# Side-chain substitutions in a minibinder against a HEAT repeat protein

The target was a HEAT repeat domain-containing protein from Methanofollis, possibly a single domain of it: MHHFEDKTVFQLYLSAKNDTEPMVNDIQRDAVDLLGIMAQKGNAEAYDALNALADAPMIHPLLREQIRQTARIAPPATK

The starting design was a helical minibinder of 82 residues: SDAQENELMREALEKYFGSDDPEEIKEARELALILAFIRGMASKSPKKKKRYMEITRKAKRGDEKALEEFMKELKEEYKKNN

The site on the target was mostly helical. It combined a hydrophobic patch (Leu12, Ile27, Ala31, Leu34, Ile37 and Met38) with polar and charged residues, including Asp6, Thr8, Asp30, Asp33 and Lys41. The binder laid its second helix along the patch, while its first and third helices added polar contacts.

All structures and outcomes described here were computed, and none was tested by experiment.

## Trial 1: K72E

Binder Lys72, in helix 4, had no steady contact with the target. Replacing it with glutamate left predicted affinity essentially unchanged, and the starting design was retained. Glu72 made no steady contact either, which probably explains why the charge reversal was tolerated.

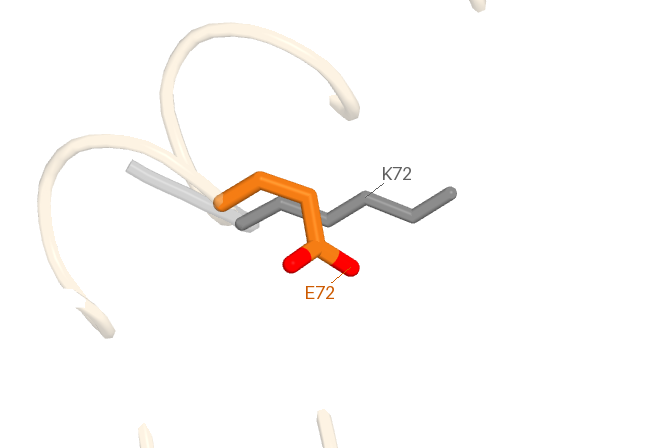
K72E, with the old side chain gray and the new one orange; target residues, blue in other close-ups, are too distant to be drawn. Each close-up shows one of several predicted models, with close polar atoms joined by dashes; the discussion ignores those that don't recur across predictions.

## Trial 2: I34M

In helix 2, binder Ile34 rested against target Leu34 and Met38. Methionine here was predicted to weaken binding greatly. The variant could not be placed reliably on the target, but a flexible, unbranched chain may fit this surface less well than compact isoleucine.

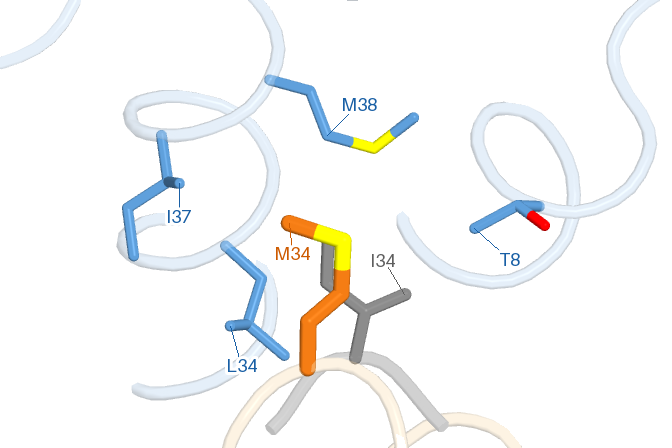
I34M among target Thr8, Leu34, Ile37 and Met38.

## Trial 3: K60N

Binder Lys60, in helix 3, formed salt bridges with target Asp30 and Asp33. With asparagine in its place, predicted affinity decreased. No dependable model of the complex emerged, though a short, neutral amide presumably could not replace a positive charge shared by two carboxylates.

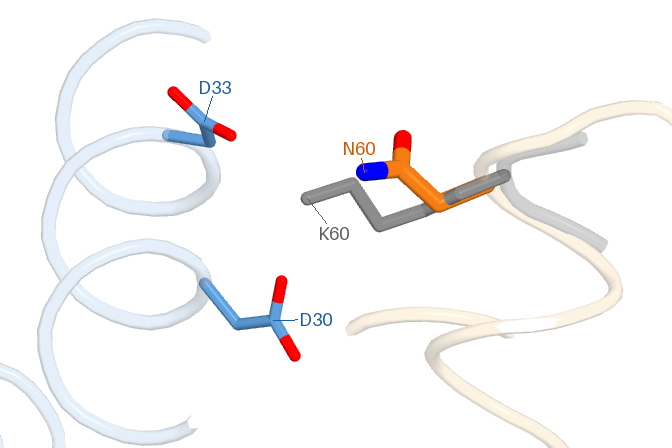
K60N beside target Asp30 and Asp33.

## Trial 4: E30I

Isoleucine replaced binder Glu30, a helix 2 residue lying against target Ile37. The substitution was predicted to weaken binding. Ile30 touched target Ile37 and Lys41, and binder Leu33 took over from Ile34 in contacting target Leu34. Removing a negative charge near Lys41 may have cost more than the hydrophobic contact returned.

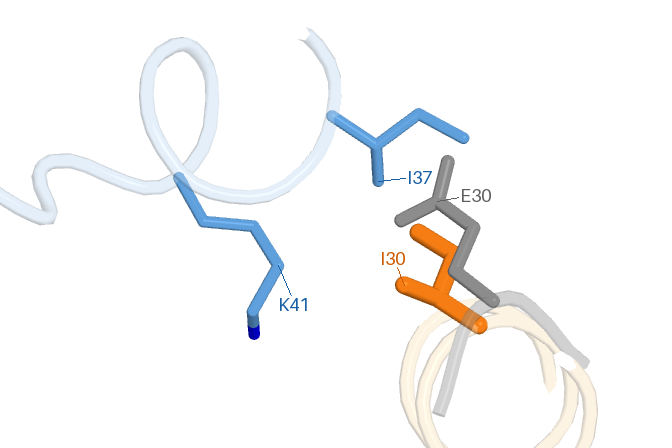
E30I next to target Ile37 and Lys41.

## Trial 5: Y52L

Binder Tyr52, in helix 3, had no persistent contact with the target. Changing it to leucine sharply decreased predicted affinity and left the binder's placement uncertain. Interface contacts do not explain this result; the aromatic ring may have supported the binder's own fold.

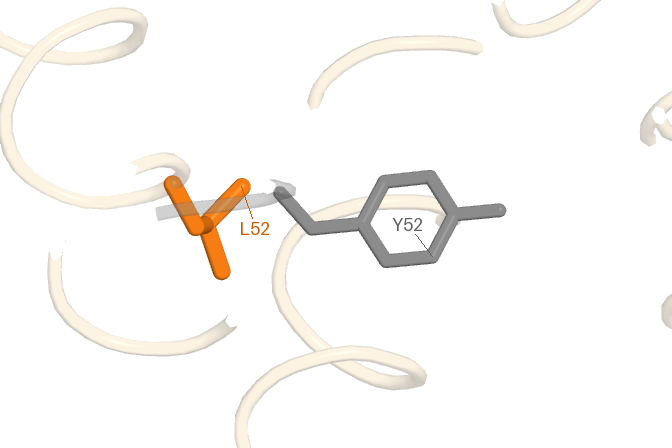
Y52L, with no target residue near enough to show.

## Trial 6: L33A

Binder Leu33, in helix 2, only grazed target Leu34. Shortening it to alanine was predicted to strengthen binding, and this variant became the best design so far. Ala33 still grazed Leu34, which now contacted binder Lys60 instead of Ile34, while binder Gln4 gained a hydrogen bond to target Thr8. The smaller side chain perhaps let the helices settle more favorably.

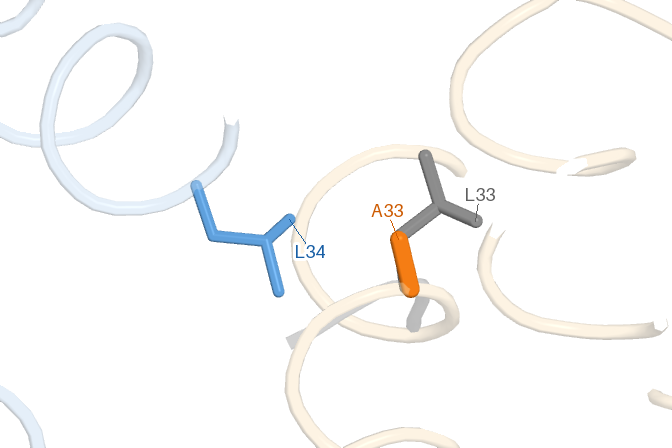
L33A facing target Leu34.

## Trial 7: L8M

In helix 1, binder Leu8 lacked a steady partner on the target. Predicted affinity increased with methionine, so L8M was carried forward with L33A. Met8 only brushed target Thr8, but three contacts returned: binder Gln4 with target Asp6, binder Ile34 with target Leu34, and binder Ile38 with target Thr8. The benefit may therefore have been indirect.

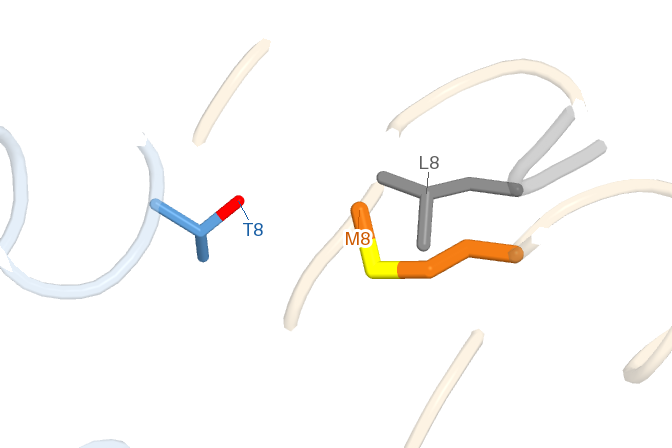
L8M near target Thr8.

## Trial 8: K60Y

Tyrosine replaced binder Lys60, which bridged target Asp30 and Asp33. A large decrease in predicted affinity followed. Tyr60 hydrogen-bonded to both aspartates, but binder Gln4 lost both its hydrogen bonds and binder Ile34 parted from target Leu34. A neutral hydroxyl was apparently a poor substitute for a positive charge at this acidic pair.

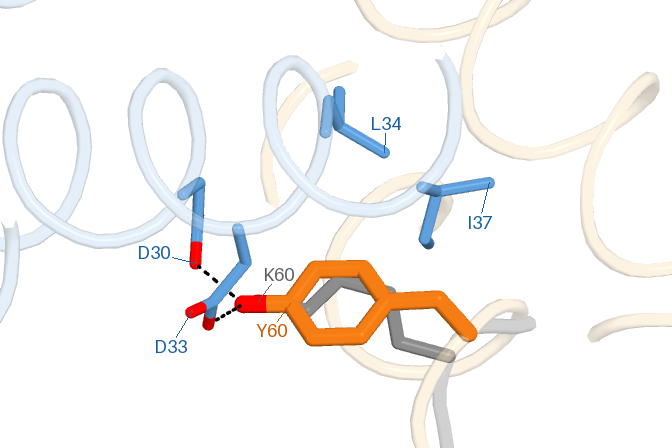
K60Y with target Asp30, Asp33, Leu34 and Ile37.

## Trial 9: I34W

Binder Ile34, nestled against target Leu34 and Met38, was enlarged to tryptophan. This was predicted to weaken binding severely, and no reliable bound arrangement was found. The indole was probably too bulky. Together with I34M, the result suggested that shape mattered here as well as hydrophobicity.

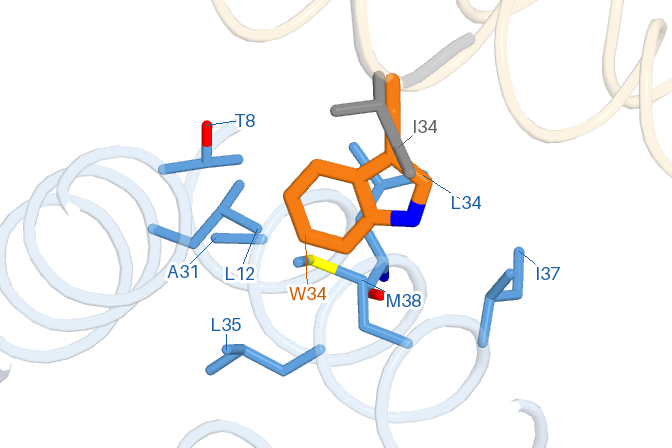
I34W laid onto the earlier design's pose, with target Thr8, Leu12, Ala31, Leu34, Leu35, Ile37 and Met38.

## Trial 10: A33Y

Binder Ala33 made only glancing contact with target Leu34. When it became tyrosine, predicted affinity decreased steeply. Tyr33 hydrogen-bonded to target Asp30 and pressed against Leu34 and Ile37, but binder Ile34 and Lys60 lost their packing against target Leu34 and Asp33, respectively. The ring probably crowded the interface, consistent with alanine's earlier advantage over leucine.

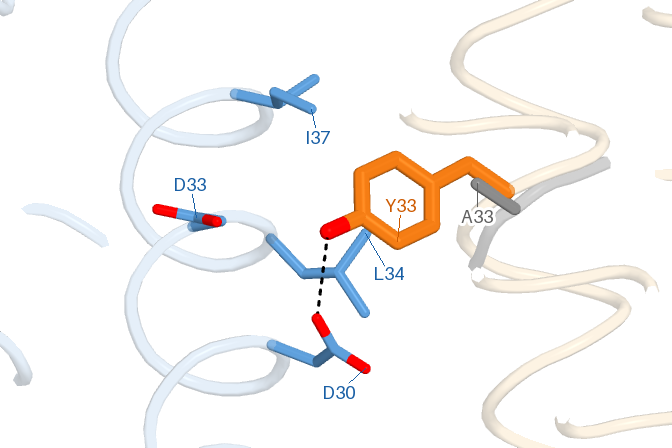
A33Y among target Asp30, Asp33, Leu34 and Ile37.

## Trial 11: E30K

In the best design so far, binder Glu30 lay against target Ile37 and Lys41 and formed a salt bridge with the latter. Lysine here was predicted to weaken binding markedly. Lys30 kept only the Ile37 contact, binder Glu27 paired with target Lys41 instead, and binder Gln4 lost its hydrogen bonds. Repulsion between the two lysines was a likely cause.

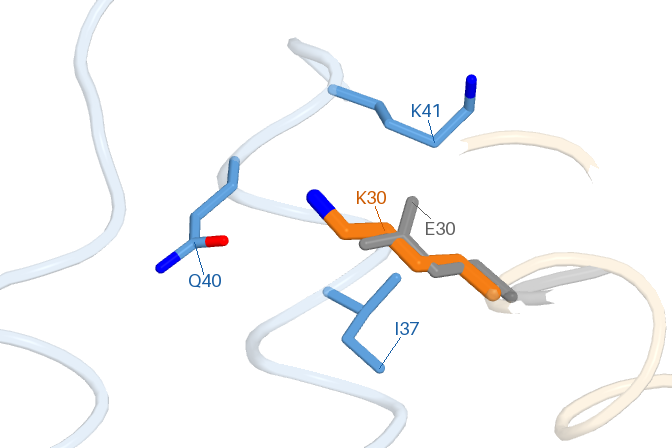
E30K beside target Ile37, Gln40 and Lys41.

## Trial 12: K60N

Asparagine again replaced binder Lys60, the partner of target Asp30 and Asp33, now in a design containing Met8 and Ala33. Predicted affinity decreased greatly. Asn60 merely skimmed target Asp30, Leu34 and Ile37, and both salt bridges were gone. The position appeared to need lysine's charge as well as its reach.

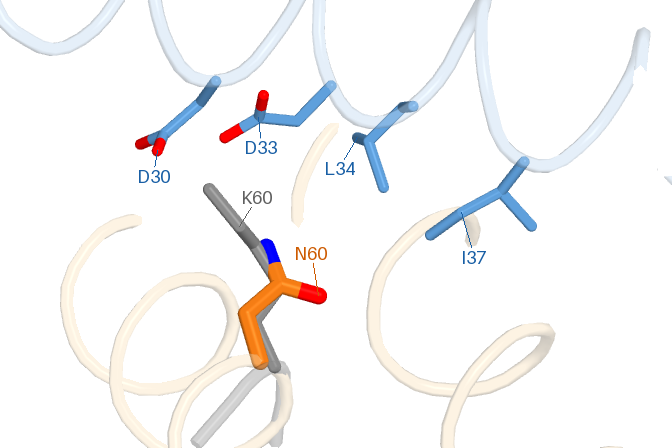
K60N with target Asp30, Asp33, Leu34 and Ile37.

## Trial 13: R57Y

Binder Arg57, in helix 3, formed a salt bridge with target Asp30. Exchanging it for tyrosine was predicted to weaken binding. Tyr57 scarcely reached target Asp26 and Asp30. Binder Thr56 and Lys60 gained contacts with target Asp30 and Leu34, respectively, while binder Met41 lost target Ile27. The new packing seemingly could not repay the lost ion pair.

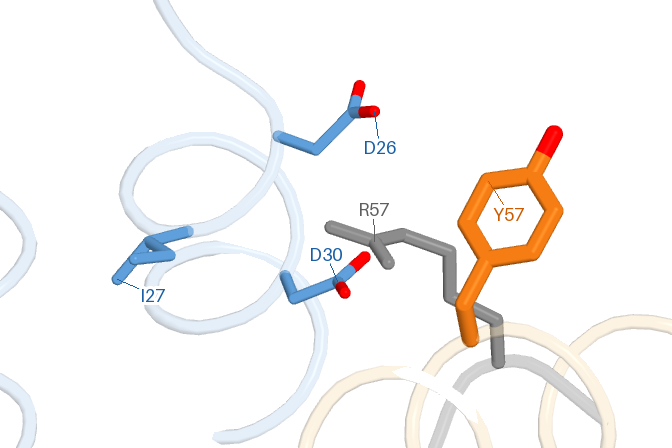
R57Y near target Asp26, Ile27 and Asp30.

## Trial 14: M53H

Histidine replaced binder Met53, a helix 3 residue that lightly touched target Ile27 and Asp30. Predicted affinity stayed about level, and the substitution was not kept. His53 leaned on Ile27 and binder Thr56 on Asp30, but binder Met41 lost its contact with Ile27. Gains and losses may have cancelled.

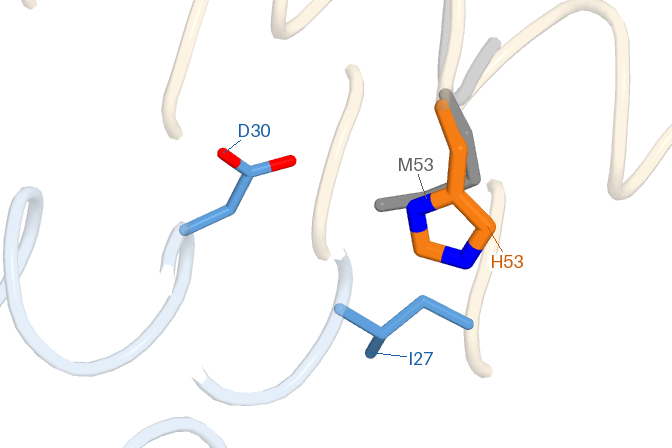
M53H facing target Ile27 and Asp30.

## Trial 15: I38L

In helix 2, binder Ile38 sat against target Thr8. Its isomer leucine was predicted to strengthen binding, and I38L joined L8M and L33A in the best design so far. Leu38 touched the same threonine, so the contacts offer no explanation. Leucine's different branching or greater helix propensity may have helped.

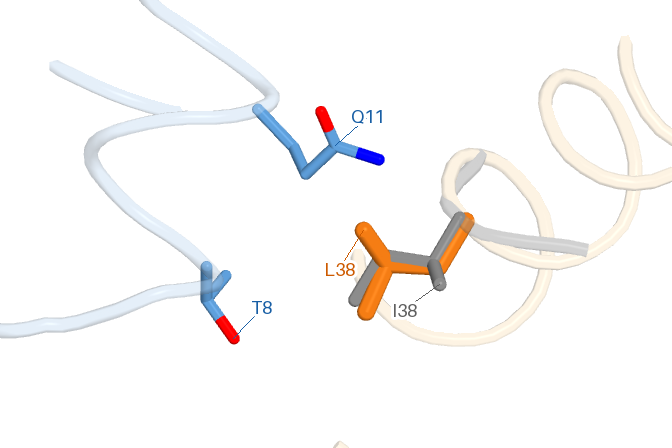
I38L next to target Thr8 and Gln11.

## Trial 16: E30M

Binder Glu30, which contacted target Ile37 and paired with Lys41, was changed to methionine. Predicted affinity decreased, so glutamate stayed. Met30 touched both residues but could form no salt bridge, and binder Leu38 lost contact with target Thr8. As with isoleucine and lysine, the missing negative charge was the probable reason.

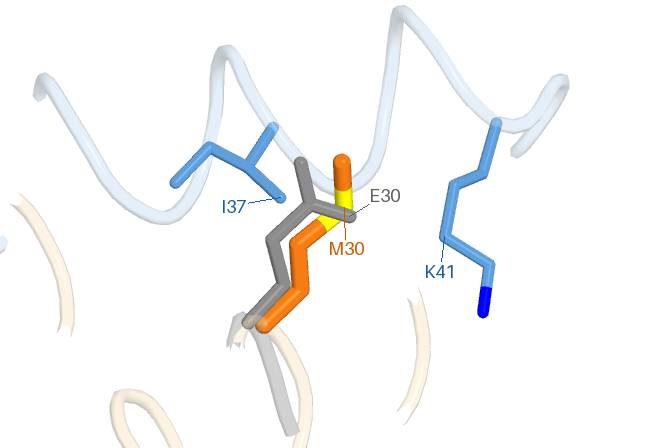
E30M with target Ile37 and Lys41.

## What this target wants from a binder

The best design overall, from trial 15, carried L8M, L33A and I38L and was predicted to bind far more strongly than the starting design, with a confidently modelled interface.

Its sequence was: SDAQENEMMREALEKYFGSDDPEEIKEARELAAILAFLRGMASKSPKKKKRYMEITRKAKRGDEKALEEFMKELKEEYKKNN

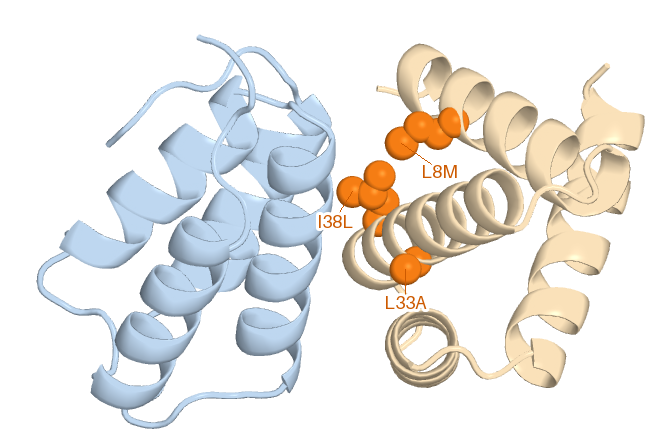
The final complex, with the target pale blue, the binder pale orange and the side chains changed by L8M, L33A and I38L as orange spheres.

The predictions favored a hydrophobic face on binder helix 2. Compact, branched Ile34 met target Leu34 and Met38, and binder Leu38 met target Thr8. Binder Phe37 spanned target Leu12, Ser15, Ile27, Asp30, Ala31 and Leu34, binder Met41 covered target Ile27, and on helix 1 Gln4 hydrogen-bonded to target Asp6 and Thr8. These last three binder residues were never varied, so their importance is inferred from contacts alone.

Around this face, the predictions favored complementary charges: binder Lys60 for target Asp30 and Asp33, binder Arg57 for target Asp26 and Asp30, and binder Glu30 for target Lys41. At the binder's margins, they preferred a small alanine at position 33 and methionine at position 8.

They disfavored neutralizing those charges or reversing that of Glu30, placing methionine or tryptophan at position 34, adding bulk at position 33, and exchanging Tyr52 for leucine, even though that residue had no steady contact with the target.